Student: The target is TsaE, a tRNA threonylcarbamoyladenosine biosynthesis protein from Candidatus Saccharibacteria: MWQTSSTGYADTERLGESLGQLLKGGEVLELCADLGGGKTTFTRGLARGLESQDTVSSPTFTLKKIYKGRAGLEIHHFDFYRLNEPGIVADQLAESLKDLKVVTVVEWSDSIRDVLPEERLCIEFHPTSDVAEKRTMHIHYPESKAALIKELETNLTEVEP

The starting binder is a nanobody: QVQLVETGGGLVQAGGSLRLSCATSGFTGPILFTGWYRQAPGKERELVASILGKSLISYADSVKGRFTISRDNAKNTISLEMNSLKPDDTAVYYCNIIRYSPGWESNWGQGTQVTVSS

Backbone model:
């Protein structure tokens, strides 16, 4: 597990952007937070890190959102908060999970957590104390992703003289 | 090799009950989705009951309160208990599973006919 702090939306977006710059396709990200916990802000950063020019919005009440990025990569962003079309969503999730050009991002995944790939990042957004926008973010990752997280940490702590 | 075999269909009077079973074999990975679909002649296939992930159950409005889906992992079966059957429930019923293998795969049974007479 790796953790960092965010003092507001800009920090949360920067974390997403830094991670997105390192993604190569095929990654699965599970985002865990209460409503308004920074998931859309993080995803906006992620899309920017993939060099997407698409507008990022919450996929709640839609099947999924697709953000096109560099080198044919795409983010497929699913929200399981309220399912209207569970068969169609399941088919689309399965197609996204097997596509090596796709970064799959899932929110509200409690109902499917046990069947998501073990090779995934689980990103938790924890509120801290009295500051409404301040978060402690925890990233749980498998050993196979340890190099990715180490590079992320290095990039986030990079300082000009 | 993955196989899905539906049983339990047949002819039943309106108001009656049937229990469909879907026997699964040849797979060992996690199941993302289990669904019962039906297709009446000349109509599109529709999802009537499903389990997403471990326990998120959903029903079509037309069958809520009358149909119950369940999964028995020990017996590798998926069941649909159908009560208070109506002529409009007449269709071929198919089970569907989306499961993990390298590259998530969707598998379908061959279907079982349910006919509800007035």
């Amino acid at each position: 597990m790796w953790q960092t702090s965010s003092t507001g939306y800009a920090d949360t977006e920067r974390l997403g952007e830094s991670l997105g710059q390192l993604l190569k396709g095929g990654e699965v990200l599970e985002l865990c937070a209460d409503l308004g916990g920074g998931k859309t802000t993080f995803t906006r950063g992620l899309a920017r890190g993939l060099e997407s020019q698409d507008t990022v919005s919450s996929p709640t009440f839609t099947l999924k959102k697709i953000y096109k990025g560099r080198a044919g990569l795409e983010i497929h962003h699913f929200d399981f908060y309220r399912l209207n079309e569970p068969g169609i969503v399941a088919d689309q999730l399965a197609e996204s999970l097997k596509d090596l050009k796709v970064v799959t991002v899932v929110e509200w995944s409690d109902s499917i957590r046990d069947v998501l790939p073990e090779e995934r990042l689980c990103i938790e957004f924890h509120p801290t104390s009295d500051v409404a926008e301040k978060r402690t973010m925890h990233i749980h990752y498998p050993e196979s992703k340890a190099a990715l997280i180490k590079e992320l940490e290095t990039n986030l702590t990079e300082v000009e003289p | 090799q993955v196989q899905l075999v539906e049983t339990g269909g047949g002819l039943v009077q309106a108001g009656g009950s049937l229990r469909l079973s879907c026997a699964t074999s040849g797979f060992t990975g996690p199941i993302l989705f289990t669904g019962w679909y039906r297709q009446a002649p000349g109509k599109e296939r529709e999802l009537v009951a499903s389990i997403l992930g471990k326990s998120l159950i959903s029903y079509a409005d037309s069958v809520k309160g009358r149909f119950t889906i369940s999964r028995d992992n020990a017996k590798n079966t998926i069941s649909l208990e159908m009560n208070s059957l109506k002529p409009d429930d007449t269709a071929v019923y198919y089970c569907n599973i989306i499961r993990y293998s390298p590259g998530w795969e969707s598998n379908w049974g061959q279907g079982t006919q349910v006919t509800v007479s007035s």

Where do they meet?

Tutor: All structures and outcomes here are computed, not measured. Numbering runs sequentially along each chain, without an antibody scheme. The site is largely helical and hydrophobic, spanning target Phe80 to Lys98 and Ser111 to Glu118.

In the binder's CDR1, Pro30 meets target Val115, Leu32 meets Leu93, and Phe33 covers Pro86, Gly87 and Ala90. In CDR2, Leu52 and Leu56 gather around target Leu83, while Lys54 makes a backbone hydrogen bond with Ser111 and a salt bridge with Asp114. In CDR3, Ile98 rests on target Ala90 and Asp91, and Trp104 on Ala94, Leu97 and Pro117.

Student: With that as the baseline, what does I98L/W104F do in CDR3?

Tutor: It is predicted to be strongly deleterious. Leu98 keeps target Ala90 but loses Asp91, and the smaller Phe104 no longer reaches Pro117. Reduced coverage may be the cost, though this variant cannot separate the substitutions.

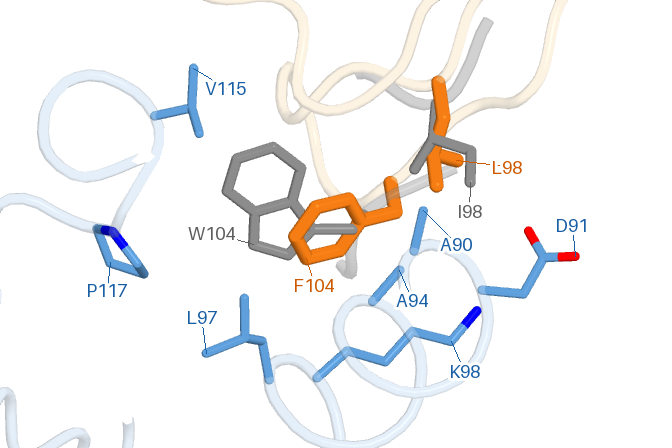
I98L/W104F near target Ala90, Asp91, Ala94 and Pro117, with old side chains gray, new ones orange and target residues blue. In every panel, a dashed line is a polar contact in that particular model; a bond that most other predictions lack is treated as absent in the text.

Student: And L56I in CDR2?

Tutor: The predicted effect is negative. Isoleucine still touches target Leu83 and Ser111, but binder Leu52 loses target Ile112. Branching closer to the backbone may disturb the neighboring packing.

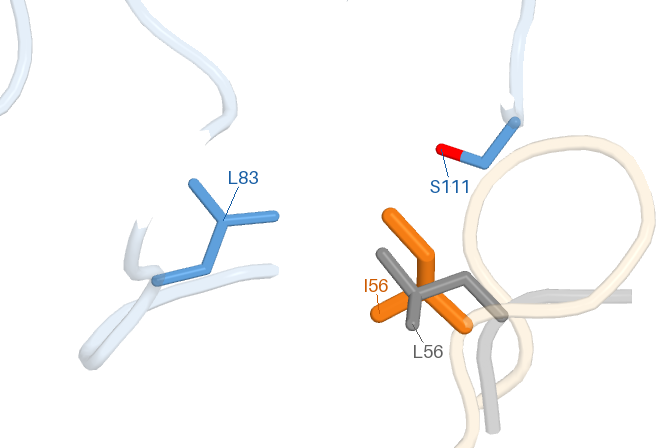
L56I beside target Leu83 and Ser111.

Student: What about S55D/L56F in the same loop?

Tutor: The modelled interface improves, making this the baseline. Position 55 has no stable target contact either way. Phe56 keeps target Leu83 but loses Ser111, and binder Lys54 loses its salt bridge. An aromatic ring may suit Leu83, but the contacts don't explain the gain.

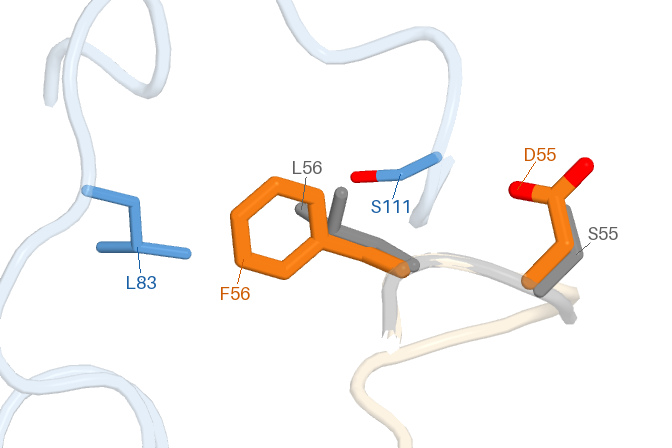
S55D/L56F with target Leu83 and Ser111.

Student: How does L32D/S50F, spanning CDR1 and CDR2, fare?

Tutor: The predicted effect is strongly negative, and the binder cannot be placed reliably. In the baseline, Leu32 sits among target Ala90, Leu93, Ile112 and Val115, while Ser50 only grazes Pro86. Burying a charge in that hydrophobic patch is probably costly, though the bulk of Phe50 could contribute.

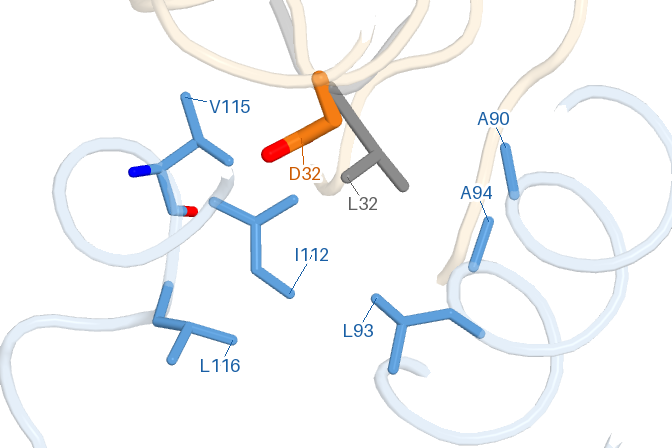
L32D, overlaid on the earlier pose, among target Ala90, Leu93, Ile112 and Val115.

Student: And F33R alone in CDR1?

Tutor: It is predicted to be severely deleterious, leaving no dependable binding arrangement. Phe33 lies over target Pro86, Gly87 and Ala90. These small residues probably offer a surface suited to a flat nonpolar ring and poorly matched to flexible, charged arginine.

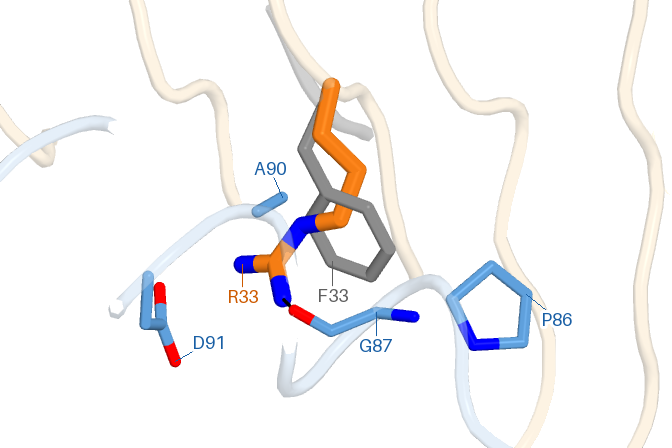
F33R facing target Pro86, Gly87 and Ala90.

Student: What happens with D55N/R99P, in CDR2 and CDR3?

Tutor: The pair is predicted to be beneficial and is carried forward. Asn55 now brushes target Ser111 and Asp114, while position 99 still makes no lasting contact. Binder Leu52 gains target Ala90 and Val115, Leu32 trades Leu93 and Ile112 for Ala94, and Pro30 loses Val115. Removing a negative charge near Asp114 may help, as may stiffening CDR3 with proline.

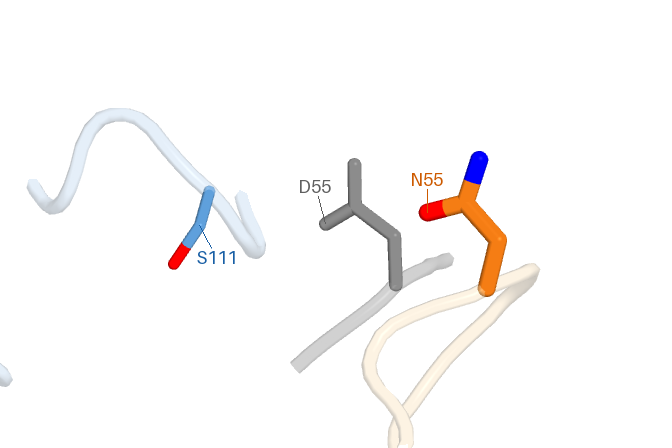
D55N near target Ser111.

Student: What about G53S/Y100V in those two loops?

Tutor: It is predicted to be neutral, so the baseline stays. Where Gly53 made only glancing contact, Ser53 hydrogen bonds to target Asp114 and the Ser111 backbone, and touches Ile112 and Val115. Val100 rests on target Val115 but gives up tyrosine's hydrogen bonds to the backbone of Asp114, Val115 and Leu116. Gains and losses may cancel.

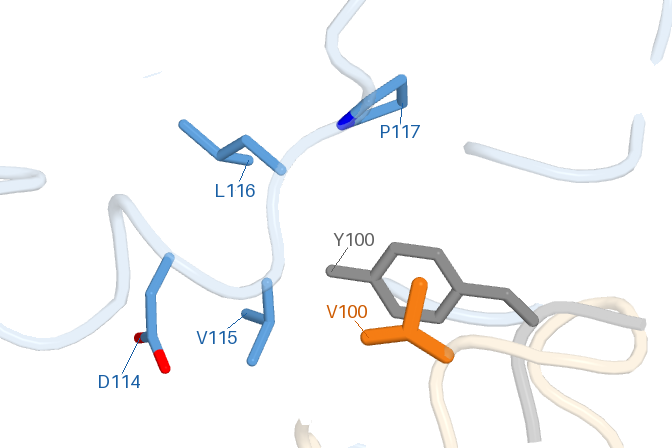
Y100V beside target Asp114, Val115, Leu116 and Pro117.

Student: What does I98L do by itself?

Tutor: The modelled interface deteriorates. Both isomers touch target Ala90 and Ala94, but their neighbors shift: binder Leu52 loses target Ala90 and Val115, Leu32 trades Ala94 for Leu93, and Pro30 regains Val115. Isoleucine's shape seems to fit the surrounding packing better.

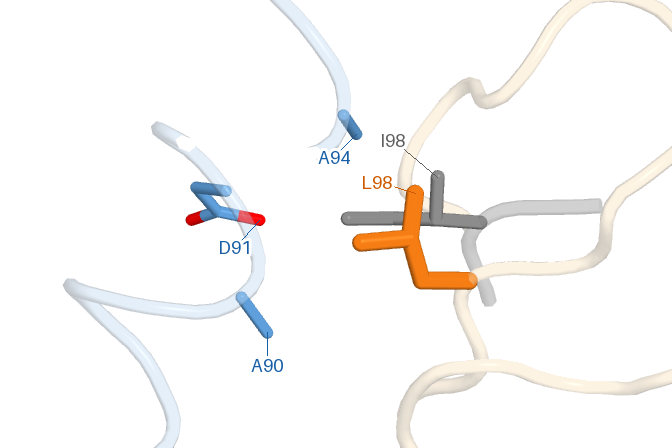
I98L against target Ala90, Asp91 and Ala94.

Student: And F56L/W104F?

Tutor: The predicted effect is negative. Leu56 holds target Leu83 but loses Ile112, while Phe104 retains Ala94, Leu97, Lys98 and Pro117. Binder Lys54 and Tyr100 both lose hydrogen bonds to target Asp114. The larger side chains may seat the loops better, though either substitution could be responsible.

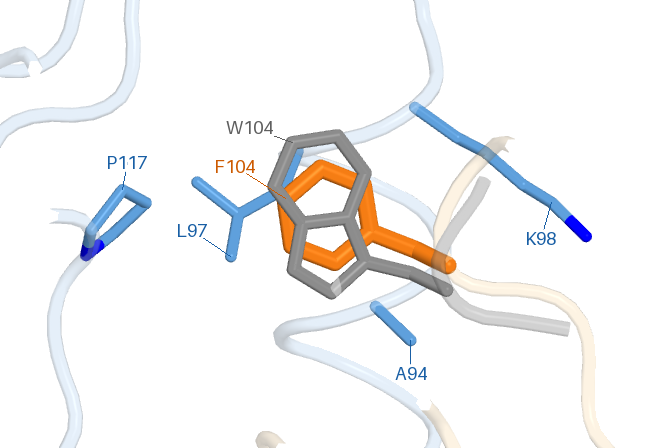
W104F beside target Ala94, Leu97, Lys98 and Pro117.

Student: How about Y100R in CDR3?

Tutor: The predicted effect is positive, and this becomes the baseline. Arg100 keeps hydrogen bonds to the target backbone at Val115 and Leu116, loses the one at Asp114, and leans on Val115 instead of Leu116 and Pro117. Binder Pro30, Leu32 and Leu52 gain target Val115, Leu93 and Phe80 respectively, although Leu52 and Lys54 give up other contacts. Positive charge may suit the nearby target Asp114 and Glu118, but no salt bridge appears.

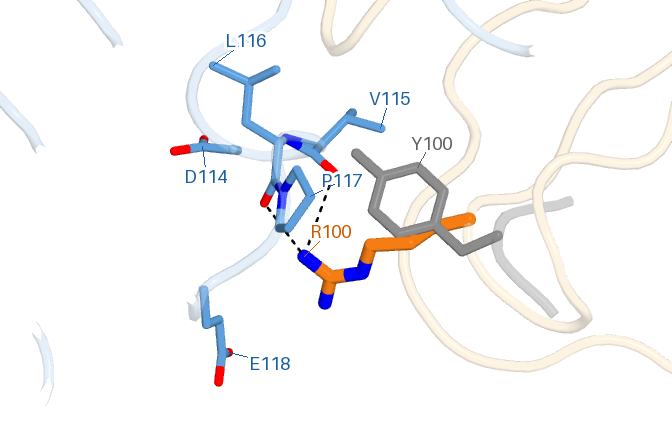
Y100R along the target stretch from Asp114 to Glu118.

Student: What does S50T/G53M do in CDR2?

Tutor: The modelled interface deteriorates sharply. Thr50 presses more closely on target Pro86, and Met53 reaches Phe80, Ser111 and Ile112. However, binder Leu52 moves from target Phe80 toward Pro86, Val89 and Ala90, and Arg100 loses its hydrogen bond to Val115. Methionine seems to take space that Leu52 needs.

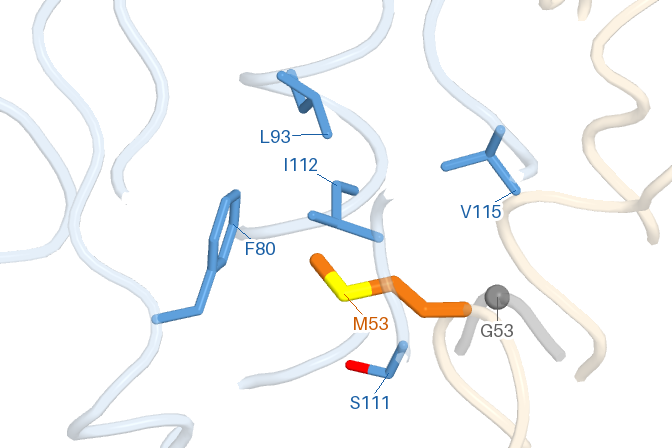
G53M near target Phe80, Ser111 and Ile112.

Student: And G53F/I98H?

Tutor: This variant is predicted to be strongly deleterious. Phe53 contacts target Phe80, Leu93, Ser111 and Ile112, and His98 adds a hydrogen bond to Asp91. Yet binder Leu52 again leaves target Phe80, and Leu32 loses Leu93. New contacts apparently cannot repay the displaced packing, though histidine may carry its own cost.

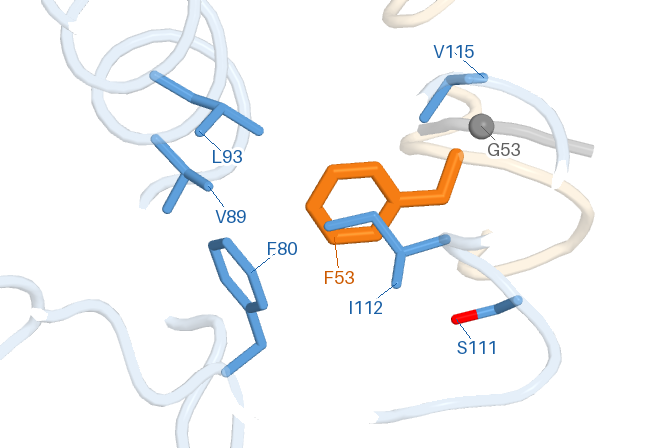
G53F among target Phe80, Leu93, Ser111 and Ile112.

Student: What about L32V/F33Y in CDR1?

Tutor: Its predicted effect is heavily negative, with no trustworthy placement of the binder. Valine may fall short of target Leu93, Ile112 and Val115, which Leu32 reaches. Tyrosine may also fit poorly, adding a hydroxyl where Phe33 covers target Pro86, Gly87 and Ala90.

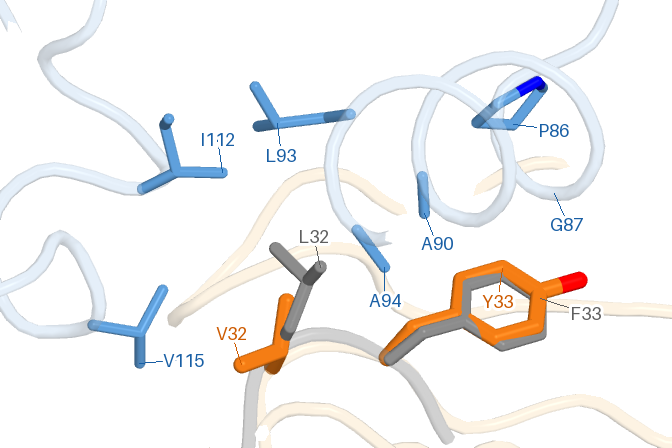
L32V/F33Y with target Pro86, Gly87, Ala90, Leu93 and Ile112.

Student: How does L32Y/G103R, in CDR1 and CDR3, turn out?

Tutor: The modelled interface deteriorates greatly. Tyr32 hydrogen bonds to the target Ala90 backbone but loses Ile112, and binder Pro30, Phe33 and Leu52 lose target Val115, Pro86 and Phe80 respectively. Arg103, like glycine, only skims target Lys98. Crowding by tyrosine is plausible, although losing glycine could also strain CDR3.

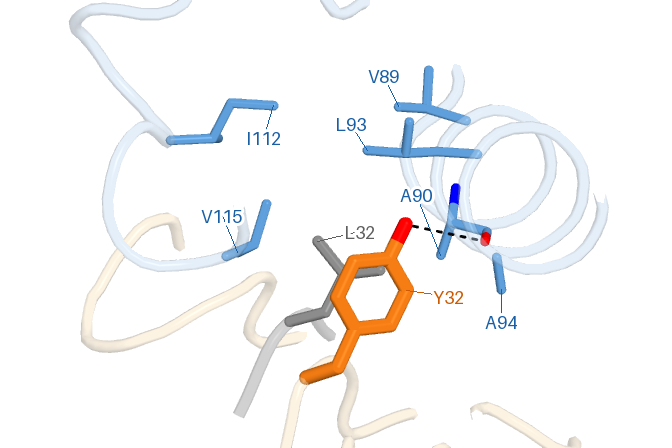
L32Y among target Ala90, Leu93, Ala94, Ile112 and Val115.

Student: And L32T/F33W?

Tutor: It is predicted to be highly deleterious, and no convincing complex emerges. Threonine is shorter and more polar than the leucine facing target Leu93 and Ile112, while tryptophan may be too broad for the surface at Gly87. Either could account for the result.

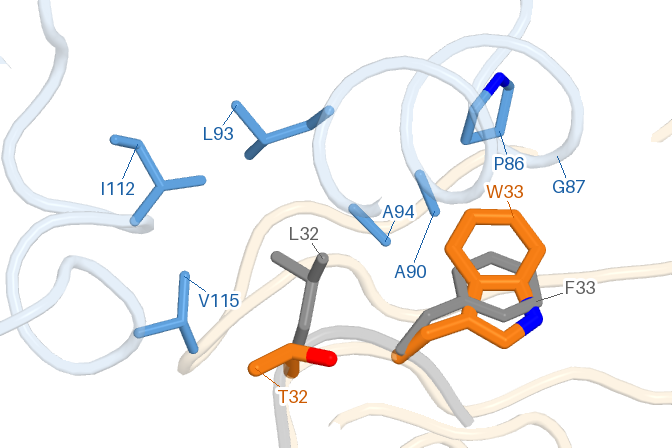
L32T/F33W facing target Pro86, Gly87, Ala90, Leu93 and Ile112.

Student: What happens with I98P/R100E in CDR3?

Tutor: The predicted effect is strongly negative, leaving the binder's position uncertain. Proline replaces the isoleucine resting on target Ala90 and may distort the loop. Glutamate cannot donate arginine's hydrogen bonds to the target backbone, and may be repelled by Asp114.

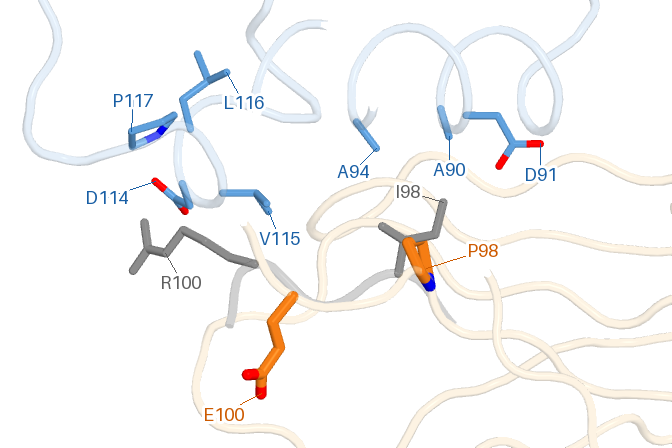
I98P/R100E, overlaid on the earlier pose, near target Ala90, Asp114, Val115 and Leu116.

Student: What about L52N/F56H in CDR2?

Tutor: This pair is predicted to be severely deleterious, with no reliable docking. Leu52 normally meets target Phe80, Leu83 and Ile112, and Phe56 meets Leu83. The polar replacements probably cover this hydrophobic patch poorly.

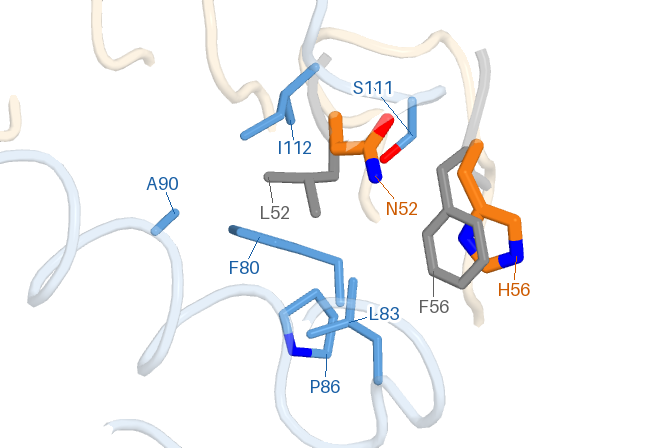
L52N/F56H, overlaid on the earlier pose, near target Phe80, Leu83 and Ile112.

Student: And L52I/G103P?

Tutor: The predicted effect is large and negative, and the binding geometry is unresolved. Isoleucine stays hydrophobic, but its branching may not fit among target Phe80, Leu83 and Ile112. Gly103 hardly meets the target, yet proline there could reshape the backbone beside binder Trp104. The two effects cannot be separated.

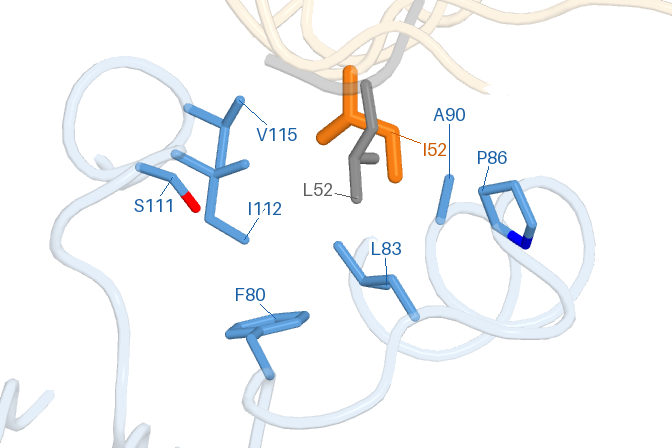
L52I among target Phe80, Leu83 and Ile112.

Student: Which design comes out best overall?

Tutor: The one carrying S55N/L56F/R99P/Y100R. It is predicted to be far better than the start, and its interface is modelled with confidence: QVQLVETGGGLVQAGGSLRLSCATSGFTGPILFTGWYRQAPGKERELVASILGKNFISYADSVKGRFTISRDNAKNTISLEMNSLKPDDTAVYYCNIIPRSPGWESNWGQGTQVTVSS

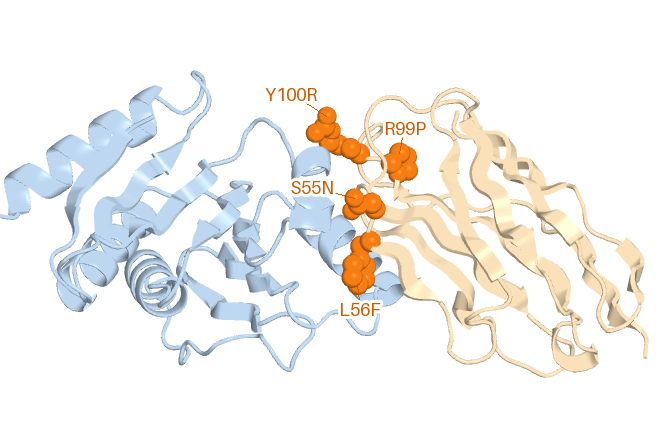
The final complex, with the target pale blue, the binder pale orange and side chains that differ from the start as orange spheres.

Student: So what does this target want from a binder?

Tutor: The predictions favor a closely fitted hydrophobic center. Binder Leu32 sits against target Leu93, Ile112 and Val115, Phe33 over Pro86, Gly87 and Ala90, and Leu52 against Phe80, Leu83 and Ile112. Around these, they favor isoleucine over leucine at binder position 98, and designs with aromatic Phe56 on target Leu83 and Trp104 spanning Ala94, Leu97 and Pro117.

The polar links go to the target's backbone, from the main chain of binder Lys54 and from Arg100, whose substitution is beneficial on its own. Uncharged Asn55 and rigid Pro99 are favored as a pair, despite little direct contact.

The predictions argue against charged, polar or resized side chains at binder positions 32 and 33, polarity or altered branching at 52, bulk at 53, negative charge at 100, and proline at 98 or 103. Most of those warnings come from paired substitutions, so the blame on any one is tentative. Preserving the central packing appears to matter more than adding contacts.